Client: The site on this thioredoxin family protein from Sulfuricurvum sp. mixes greasy side chains with exposed loop backbone and scattered charges. How can an antibody Fv cover the greasy parts without burying polar groups that then lack a partner?

The target is: MFKYFVGLVCGVSLFAANIEVTSYDNVKKAIKNSSKYSVVVLGNDPCPFCKITMESVKKLDQKYNEKAQFFYINLDFNEEARSDYSVFATPNVLFFSADGKLLEQKIGGLNEIGFAKKIDSFGSK

The starting design is: VH: QVQLQQSGAELVKPGASVKISCKASGVTFTDYIYNWVKQRPGKGLEWIGQISPRYDLTNYNGKFKGKATLTADKSSSTAYMQLSSLSSEDSAVYFCARSLGRWSPFGMAYWGQGTSVTVSS VL: DIQMTQTTSSLSASLGDRVTISCRASQDIDDFLNWYQQKPDGTVKLLIYYASHLQSGVPSRFSGSGSGTDYSLTISNLEQEDIATYFCQQDYNGLGTFGGGTKLEIK

Here is the predicted structure of the unmutated complex.
């Protein structure tokens, strides 16, 4: 935590959303019966559009961590995820409801405006 | 060093088919997406479609469905495009292009030299 | 379908000029836009990806800007080697649609 706030000025540094780089097994556990929506970026390396997509999450206002949790899965080490979602190109972005239902799979990346629009639509009926 | 070597020029008759090749070297062929692009003389670039050799999955511009068929041979690291029922409108230079990053669909960073197809009676 | 429009098909400029080439998408494409250069000998190379990211090996006099539906490629300090046709391409919806191109000539 302290390393991420080395440049911290009092009261300002926690305005950005966070994305967790993790395994598919961990993501499956996290989205099952969660209280939040889940946003999963499926990528690999090297992948310039994956990097852009990950950085876009980091530009989101921290308030979006209240509605959704964000994950990145590297498909080079998580072949089951690639197979389960039929990924042939990266990135893909998965959107899950709070009860773990897949709502959408977007082929290609999103920028911060695209993420915000999608997350703002969650639960607005 | 990444190189995409395309097959030579083709002179073909109307109604025939032609199959042009794009051999990749300096890369793991199955790690990338290969795009095909058409350019008629004096005209712009027109995206035809793409193939993932790893998964043998294709994605086409709707304009080229039924005209172009994309395939790949992993053993020879070669992507192919077949054009069917050729007419004068198919006379063009055809490029193959490799994606910028592994499994990336676009950002075509490496281009073949192009293959000229001339359809004449 | 997303249409990409480059309304200027041909542009003339002098060496050393600052040149701007425009591209418009028929809908928001959220900066998923690339720029390509095609030299007179027919060779094509990627200049810019994701609206503003300079591809490796491309001179810094090239830059990309814009957002939403409106995008631009700028060449500062125009050089003789910049004679080419410039194409934009969207990559937002899984279909790599090109614009019509802008041919740049030196006066």
């Amino acid at each position: 935590m302290f390393k991420y706030f080395v440049g911290l000025v009092c009261g300002v540094s926690l305005f950005a959303a966070n994305i967790e780089v993790t395994s598919y097994d961990n993501v499956k556990k996290a989205i099952k019966n969660s209280s939040k929506y889940s946003v999963v970026v499926l990528g690999n390396d090297p992948c310039p559009f994956c990097k852009i997509t990950m950085e876009s999450v980091k530009k989101l206002d921290q308030k979006y961590n209240e509605k959704a949790q964000f994950f990145y899965i590297n498909l080079d080490f998580n072949e089951e995820a690639r197979s389960d979602y039929s990924v042939f190109a990266t990135p893909n972005v998965l959107f899950f409801s709070a009860d773990g239902k897949l709502l959408e799979q977007k082929i290609g990346g999103l920028n911060e405006i695209g993420f915000a629009k999608k997350i703002d639509s969650f639960g607005s009926k | 060093q990444v190189q995409l070597q395309q097959s030579g020029a083709e002179l073909v008759k109307p109604g025939a088919s032609v199959k042009i090749s794009c051999k990749a070297s300096g890369v793991t062929f199955t790690d990338y997406i290969y795009n095909w692009v058409k350019q008629r003389p004096g005209k712009g670039l027109e995206w035809i479609g793409q193939i993932s050799p790893r998964y043998d999955l294709t994605n086409y511009n709707g304009k080229f469905k039924g005209k172009a068929t994309l395939t790949a041979d992993k053993s020879s690291s070669t992507a192919y495009m077949q054009l069917s029922s050729l007419s004068s409108e198919d006379s063009a230079v055809y490029f193959c292009a490799r994606s910028l990053g592994r499994w990336s669909p676009f950002g075509m960073a490496y281009w073949g030299q192009g293959t000229s197809v001339t359809v004449s009676s | 379908d997303i249409q990409m429009t480059q309304t200027t098909s041909s542009l003339s400029a002098s060496l050393g000029d600052r040149v701007t080439i425009s591209c418009r998408a028929s809908q928001d494409i959220d900066d998923f836009l690339n720029w390509y250069q095609q030299k007179p000998d027919g060779t094509v190379k990627l200049l810019i990806y994701y609206a503003s990211h300079l591809q490796s090996g491309v001179p810094s006099r090239f830059s990309g800007s814009g957002s939403g539906t409106d995008y631009s490629l700028t060449i500062s300090n125009l050089e003789q080697e910049d004679i080419a046709t410039y194409f934009c391409q969207q990559d937002y919806n899984g279909l790599g649609t090109f614009g019509g191109g802008t041919k740049l000539e030196i006066k």

Consultant: Every structure and outcome here is a computer prediction, not a measurement. HC and LC mark the antibody's heavy and light chains, each numbered sequentially, and residues without a prefix are the target's. Each round is compared with the best design so far, and its edits are dropped unless I say they stay.

Client: What happens with LC F32Q and LC H53Y?

Consultant: The pair is predicted to be advantageous, and both edits stay. In CDR-L1, the glutamine gives up phenylalanine's contact with L110 but still touches F49 and G109, adding a hydrogen bond to the G109 backbone. In CDR-L2, tyrosine reaches I52, which histidine does not steadily touch. Either could account for the gain.

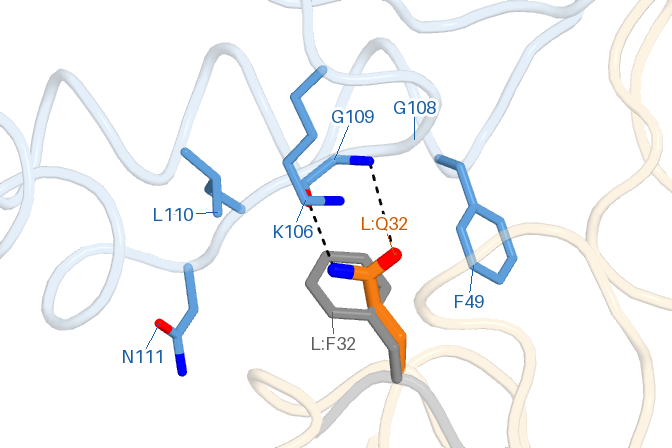
LC F32Q near F49, G109 and L110, with the old side chain gray, the new one orange and the target's residues blue. In every panel, a dashed line is a polar contact in that particular model; some don't hold up in repeat predictions, and the text doesn't count them.

Client: How about HC W103K with LC Y50L?

Consultant: These are predicted to be damaging. The CDR-H3 lysine keeps the backbone pairing with T90 and gains a salt bridge to D76, but neighbouring HC R102 loses backbone bonds to N44 and P46. The CDR-L2 leucine still covers F49 and I52, yet lacks the hydroxyl that bonds to the L110 backbone. The new charge pair apparently cannot repay those losses.

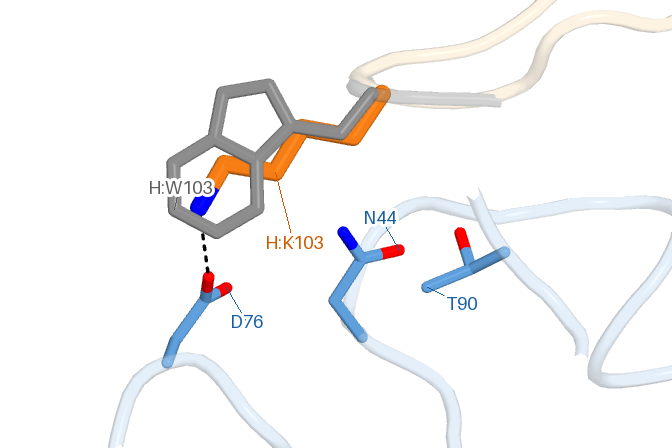
HC W103K beside N44, D76 and T90.

Client: And HC R102Y with LC Y49V?

Consultant: They are predicted to be severely damaging. The CDR-H3 arginine bonds to the N44–P46 loop and pairs with D76, whereas tyrosine ends up by A89 and T90 as the antibody shifts. The framework tyrosine spans P48, F49 and I52, while the shorter valine reaches only F49. Both a polar anchor and a hydrophobic cover probably suffer.

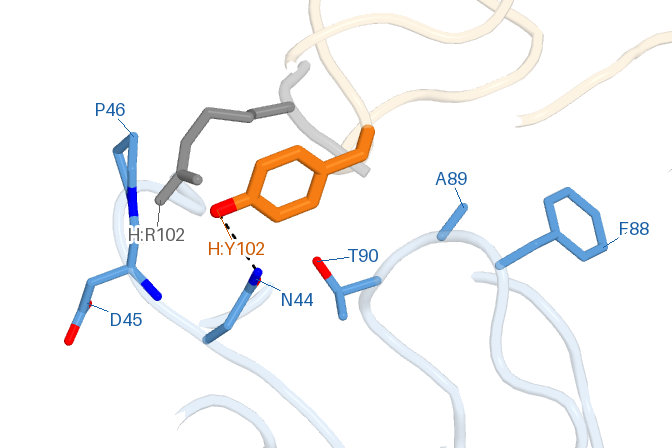
HC R102Y, with the old binder overlaid on the new pose, among N44, D45, P46, A89 and T90.

Client: What do HC S52N and HC W103G do?

Consultant: Together they are predicted to be advantageous, so both stay. Asparagine in CDR-H2 bonds to the F88 backbone, where serine has no steady contact. Glycine keeps tryptophan's main-chain bonds to T90, which suggests that the large ring is dispensable by now.

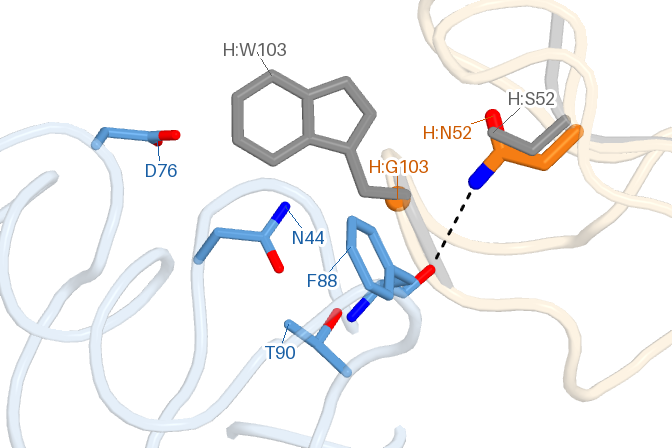
HC W103G and HC S52N near N44, D76, F88 and T90.

Client: What about HC S104F with LC Q32S?

Consultant: That combination is predicted to be very damaging. In CDR-H3, phenylalanine trades serine's hydrogen bond to the T90 backbone for contact with F49, and the pose moves. The LC serine, probably too short, loses glutamine's hold on G109. Both leave behind a backbone partner.

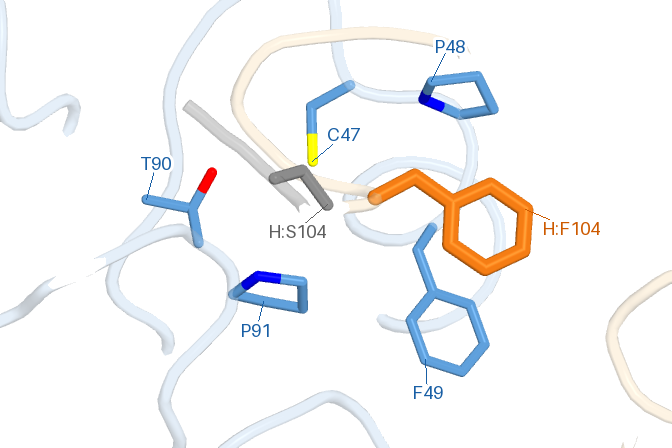
HC S104F near P48, F49, T90 and P91.

Client: How do HC Y55R and LC D30Y fare?

Consultant: They are predicted to be severely damaging. Beforehand, the CDR-H2 tyrosine rests on F88 and the CDR-L1 aspartate on N111. Afterwards the complex has no reliable placement, so there are no new contacts to explain the result.

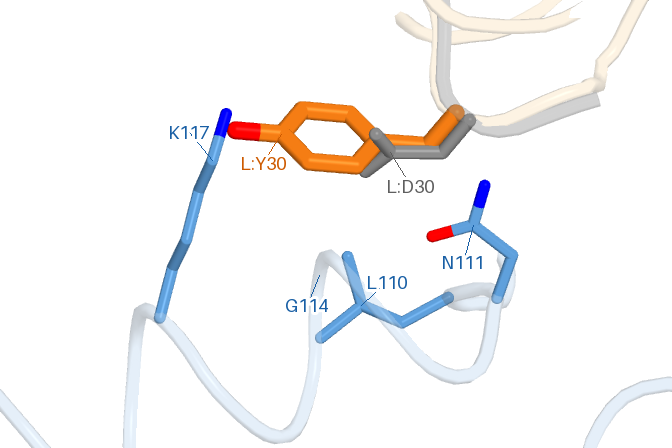
LC D30Y near L110, N111, G114 and K117.

Client: And HC G101N with LC L95K?

Consultant: These are predicted to be heavily damaging. The CDR-H3 glycine only grazes P46, C47 and P48. Asparagine bonds to the P46 backbone and presses against the other two, but HC R102 loses its bond to N44, so a side chain here may disturb the loop. Position 95 in CDR-L3 has no steady target contact as leucine or lysine, though an indirect effect is possible.

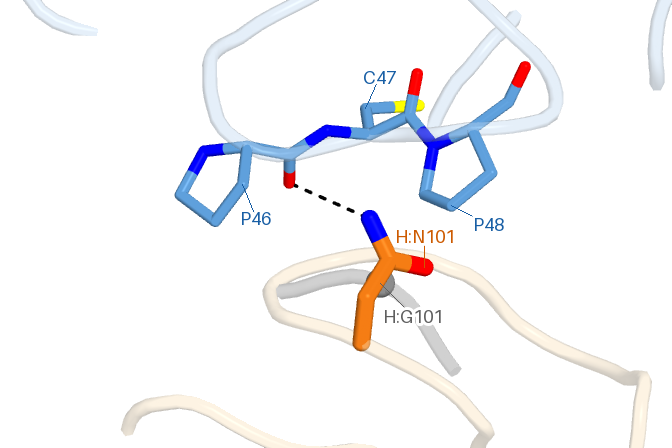
HC G101N beside P46, C47 and P48.

Client: What comes of LC D30N and LC Y49L?

Consultant: This pair is predicted to be very damaging. The aspartate by N111 loses its charge, and the tyrosine over P48, F49 and I52 loses its ring. No dependable pose emerges, so contacts cannot tell us which matters.

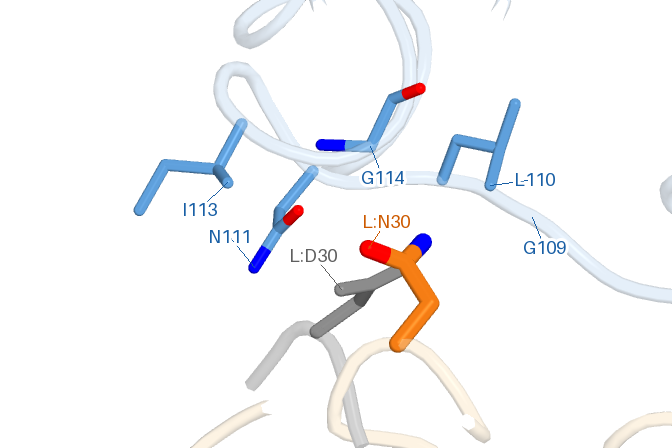
LC D30N near L110, N111 and G114.

Client: What about HC S104Y with LC Y50L?

Consultant: They are predicted to be damaging. The HC tyrosine touches F49 and P91 but forfeits serine's bond to T90. The antibody shifts, and the LC leucine holds none of the old contacts with F49, I52 or L110. As with phenylalanine, a ring at HC 104 seems to displace the binder.

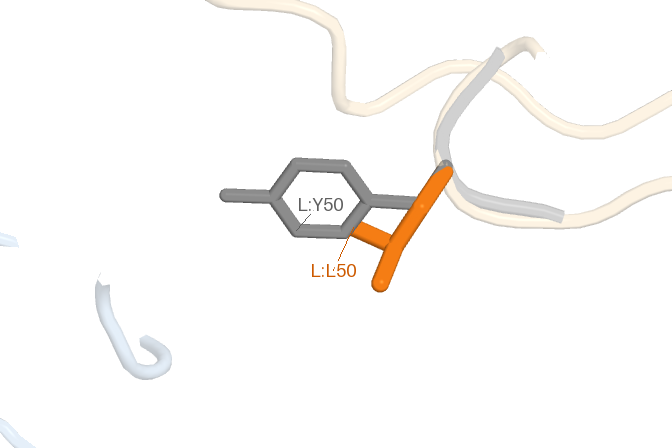
LC Y50L, with the old binder overlaid on the new pose and no target residue near enough to draw.

Client: And HC R102E with HC F106H?

Consultant: These CDR-H3 edits are predicted to be damaging. Glutamate merely brushes P46, losing arginine's loop bonds and salt bridge, and D76 would be expected to repel it. Phenylalanine lies against F49, T90, P91, I107 and G108, while the more polar histidine keeps only F49 in an altered pose.

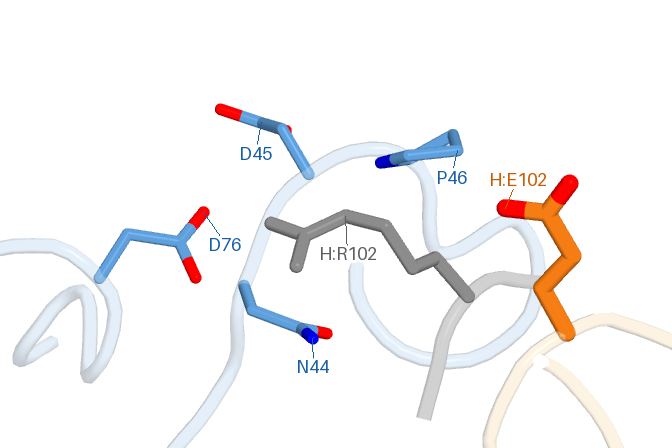
HC R102E near N44, D45, P46 and D76.

Client: How do LC D31L and LC Y92I turn out?

Consultant: Their effect is predicted to be strongly damaging. In CDR-L1, leucine still touches N111 but cannot hydrogen bond to it as aspartate does. In CDR-L3, isoleucine loses tyrosine's contact with K106. Purely greasy side chains seem ill suited to this polar edge.

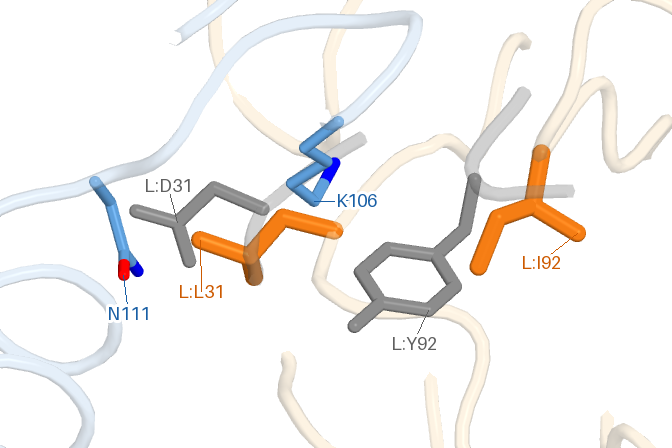
LC D31L and LC Y92I with N111 and K106.

Client: What about HC G101F with HC S104T?

Consultant: The two are predicted to be damaging. Phenylalanine covers P48 and F49 far more than glycine does, but HC L100 loses both, so it largely replaces existing packing. Threonine touches F49 and, despite its hydroxyl, misses serine's bond to T90. Even one extra methyl may be awkward there.

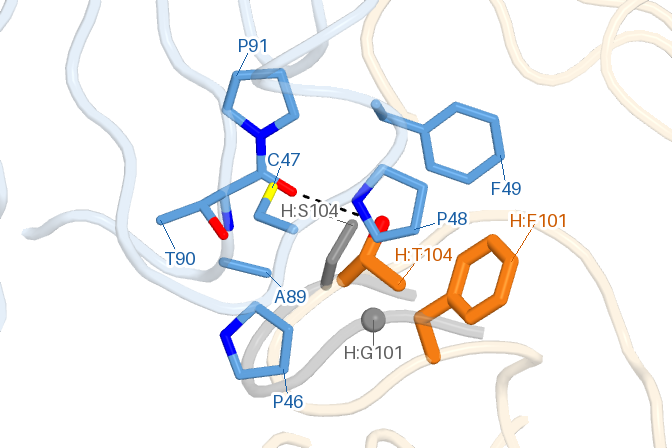
HC S104T and HC G101F near P48, F49, T90 and P91.

Client: And HC G103R with LC Q32E?

Consultant: They are predicted to be severely damaging. Arginine keeps glycine's backbone pairing with T90 and adds a salt bridge to D76. Glutamate forms another with K106 but leaves G109, since it cannot donate a hydrogen bond as glutamine can. HC F106 also slips off T90. Exposed salt bridges often earn little, because water already satisfies the charges.

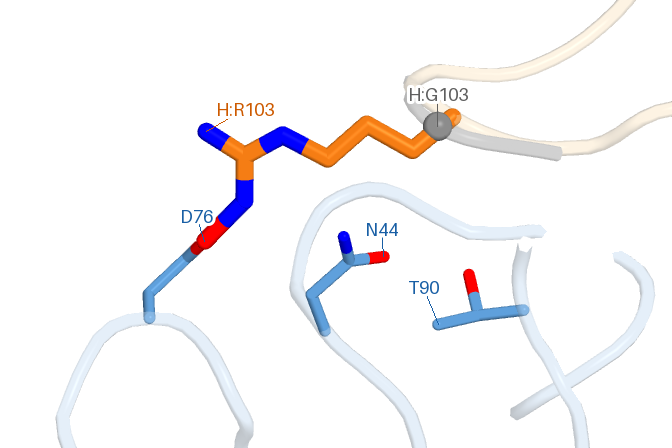
HC G103R beside N44, D76 and T90.

Client: What do LC Y53K and LC D91K give?

Consultant: This pairing is predicted to be very damaging. Lysine at 53 still touches I52, though probably less well than a flat ring. In CDR-L3, the charge reversal removes aspartate's contact with F49. HC bonds to N44 and T90 also disappear, so the disturbance seems to spread.

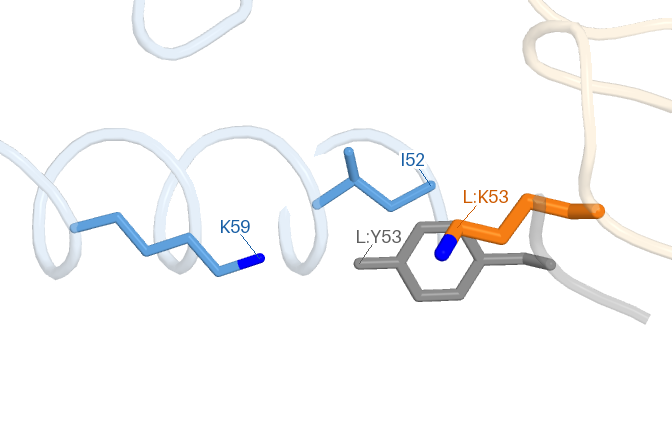
LC Y53K near I52 and K59.

Client: How about HC R102E with LC Q32E?

Consultant: Together these are predicted to be heavily damaging. The HC glutamate rests on P46 without arginine's hydrogen bonds or its link to D76. The LC glutamate again swaps G109 for K106. Each has now featured in another losing pair, which casts suspicion on both without isolating either.

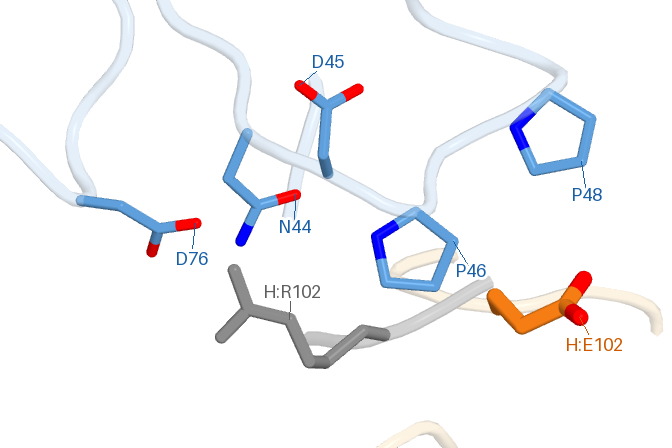
HC R102E near N44, D45, P46 and D76.

Client: And HC L57R with LC Q32L?

Consultant: These are predicted to be advantageous, and both stay. The CDR-H2 arginine lies against F88 as leucine does, presumably using its long hydrocarbon stem. The LC leucine gives up the hydrogen bond to G109 but packs against both G109 and F49, while LC Y50 gains a bond to T53. Good packing can apparently replace that backbone bond, though the arginine may share the credit.

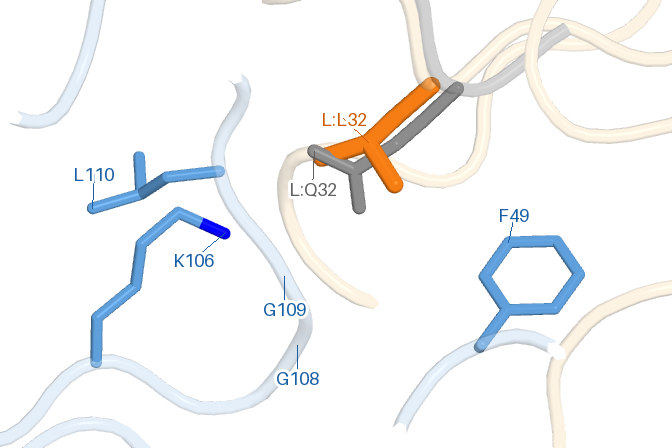
LC Q32L near F49, G109 and L110.

Client: What about HC F106H with LC L32Q?

Consultant: They are predicted to be severely damaging. Histidine again keeps only F49 from phenylalanine's broad patch. Glutamine regains its G109 bond but loses leucine's packing. Since earlier leading designs accommodate that glutamine, I suspect the histidine more.

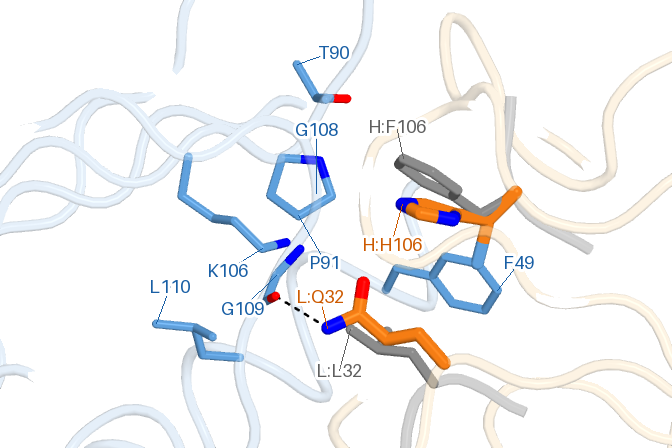
HC F106H and LC L32Q near F49, T90, P91, G108 and G109.

Client: Which design comes out best overall?

Consultant: The one carrying HC S52N, HC L57R, HC W103G, LC F32L and LC H53Y. It has a confidently modelled interface and is predicted to be far better than the start.

Its sequence is: VH: QVQLQQSGAELVKPGASVKISCKASGVTFTDYIYNWVKQRPGKGLEWIGQINPRYDRTNYNGKFKGKATLTADKSSSTAYMQLSSLSSEDSAVYFCARSLGRGSPFGMAYWGQGTSVTVSS VL: DIQMTQTTSSLSASLGDRVTISCRASQDIDDLLNWYQQKPDGTVKLLIYYASYLQSGVPSRFSGSGSGTDYSLTISNLEQEDIATYFCQQDYNGLGTFGGGTKLEIK

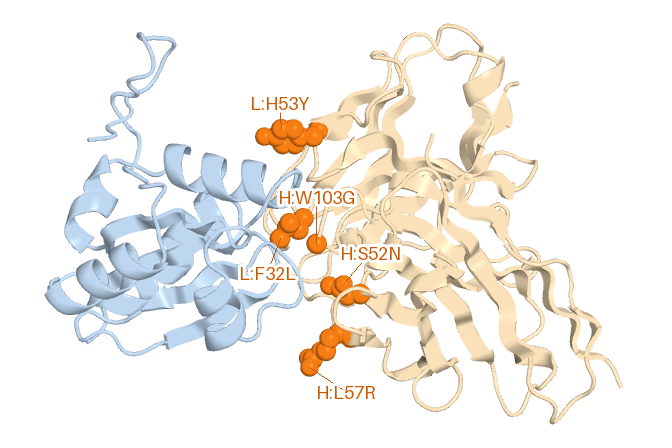
The whole final complex, with the target pale blue, the binder pale orange and side chains that differ from the start as orange spheres.

Client: So what does this target want from a binder?

Consultant: Edits come in pairs, so individual preferences are inferences. The predictions favor a CDR-H3 that bonds to exposed backbone: HC R102 at the N44–P46 loop and D76, with small HC G103 and HC S104 at T90, and glycine kept at HC 101.

They also favor hydrophobic cover around F49 and I52, from HC L100, HC F106, LC L32 and tyrosines at LC 49, 50 and 53. At the edges, they favor HC N52, HC Y55 and HC R57 around F88, aspartates at LC 30 and 31 by N111, and LC Y92 against K106.

They argue against enlarging HC 101 or 104, replacing HC R102 or HC F106, shrinking the LC tyrosines, and adding salt bridges at the expense of existing backbone bonds and packing.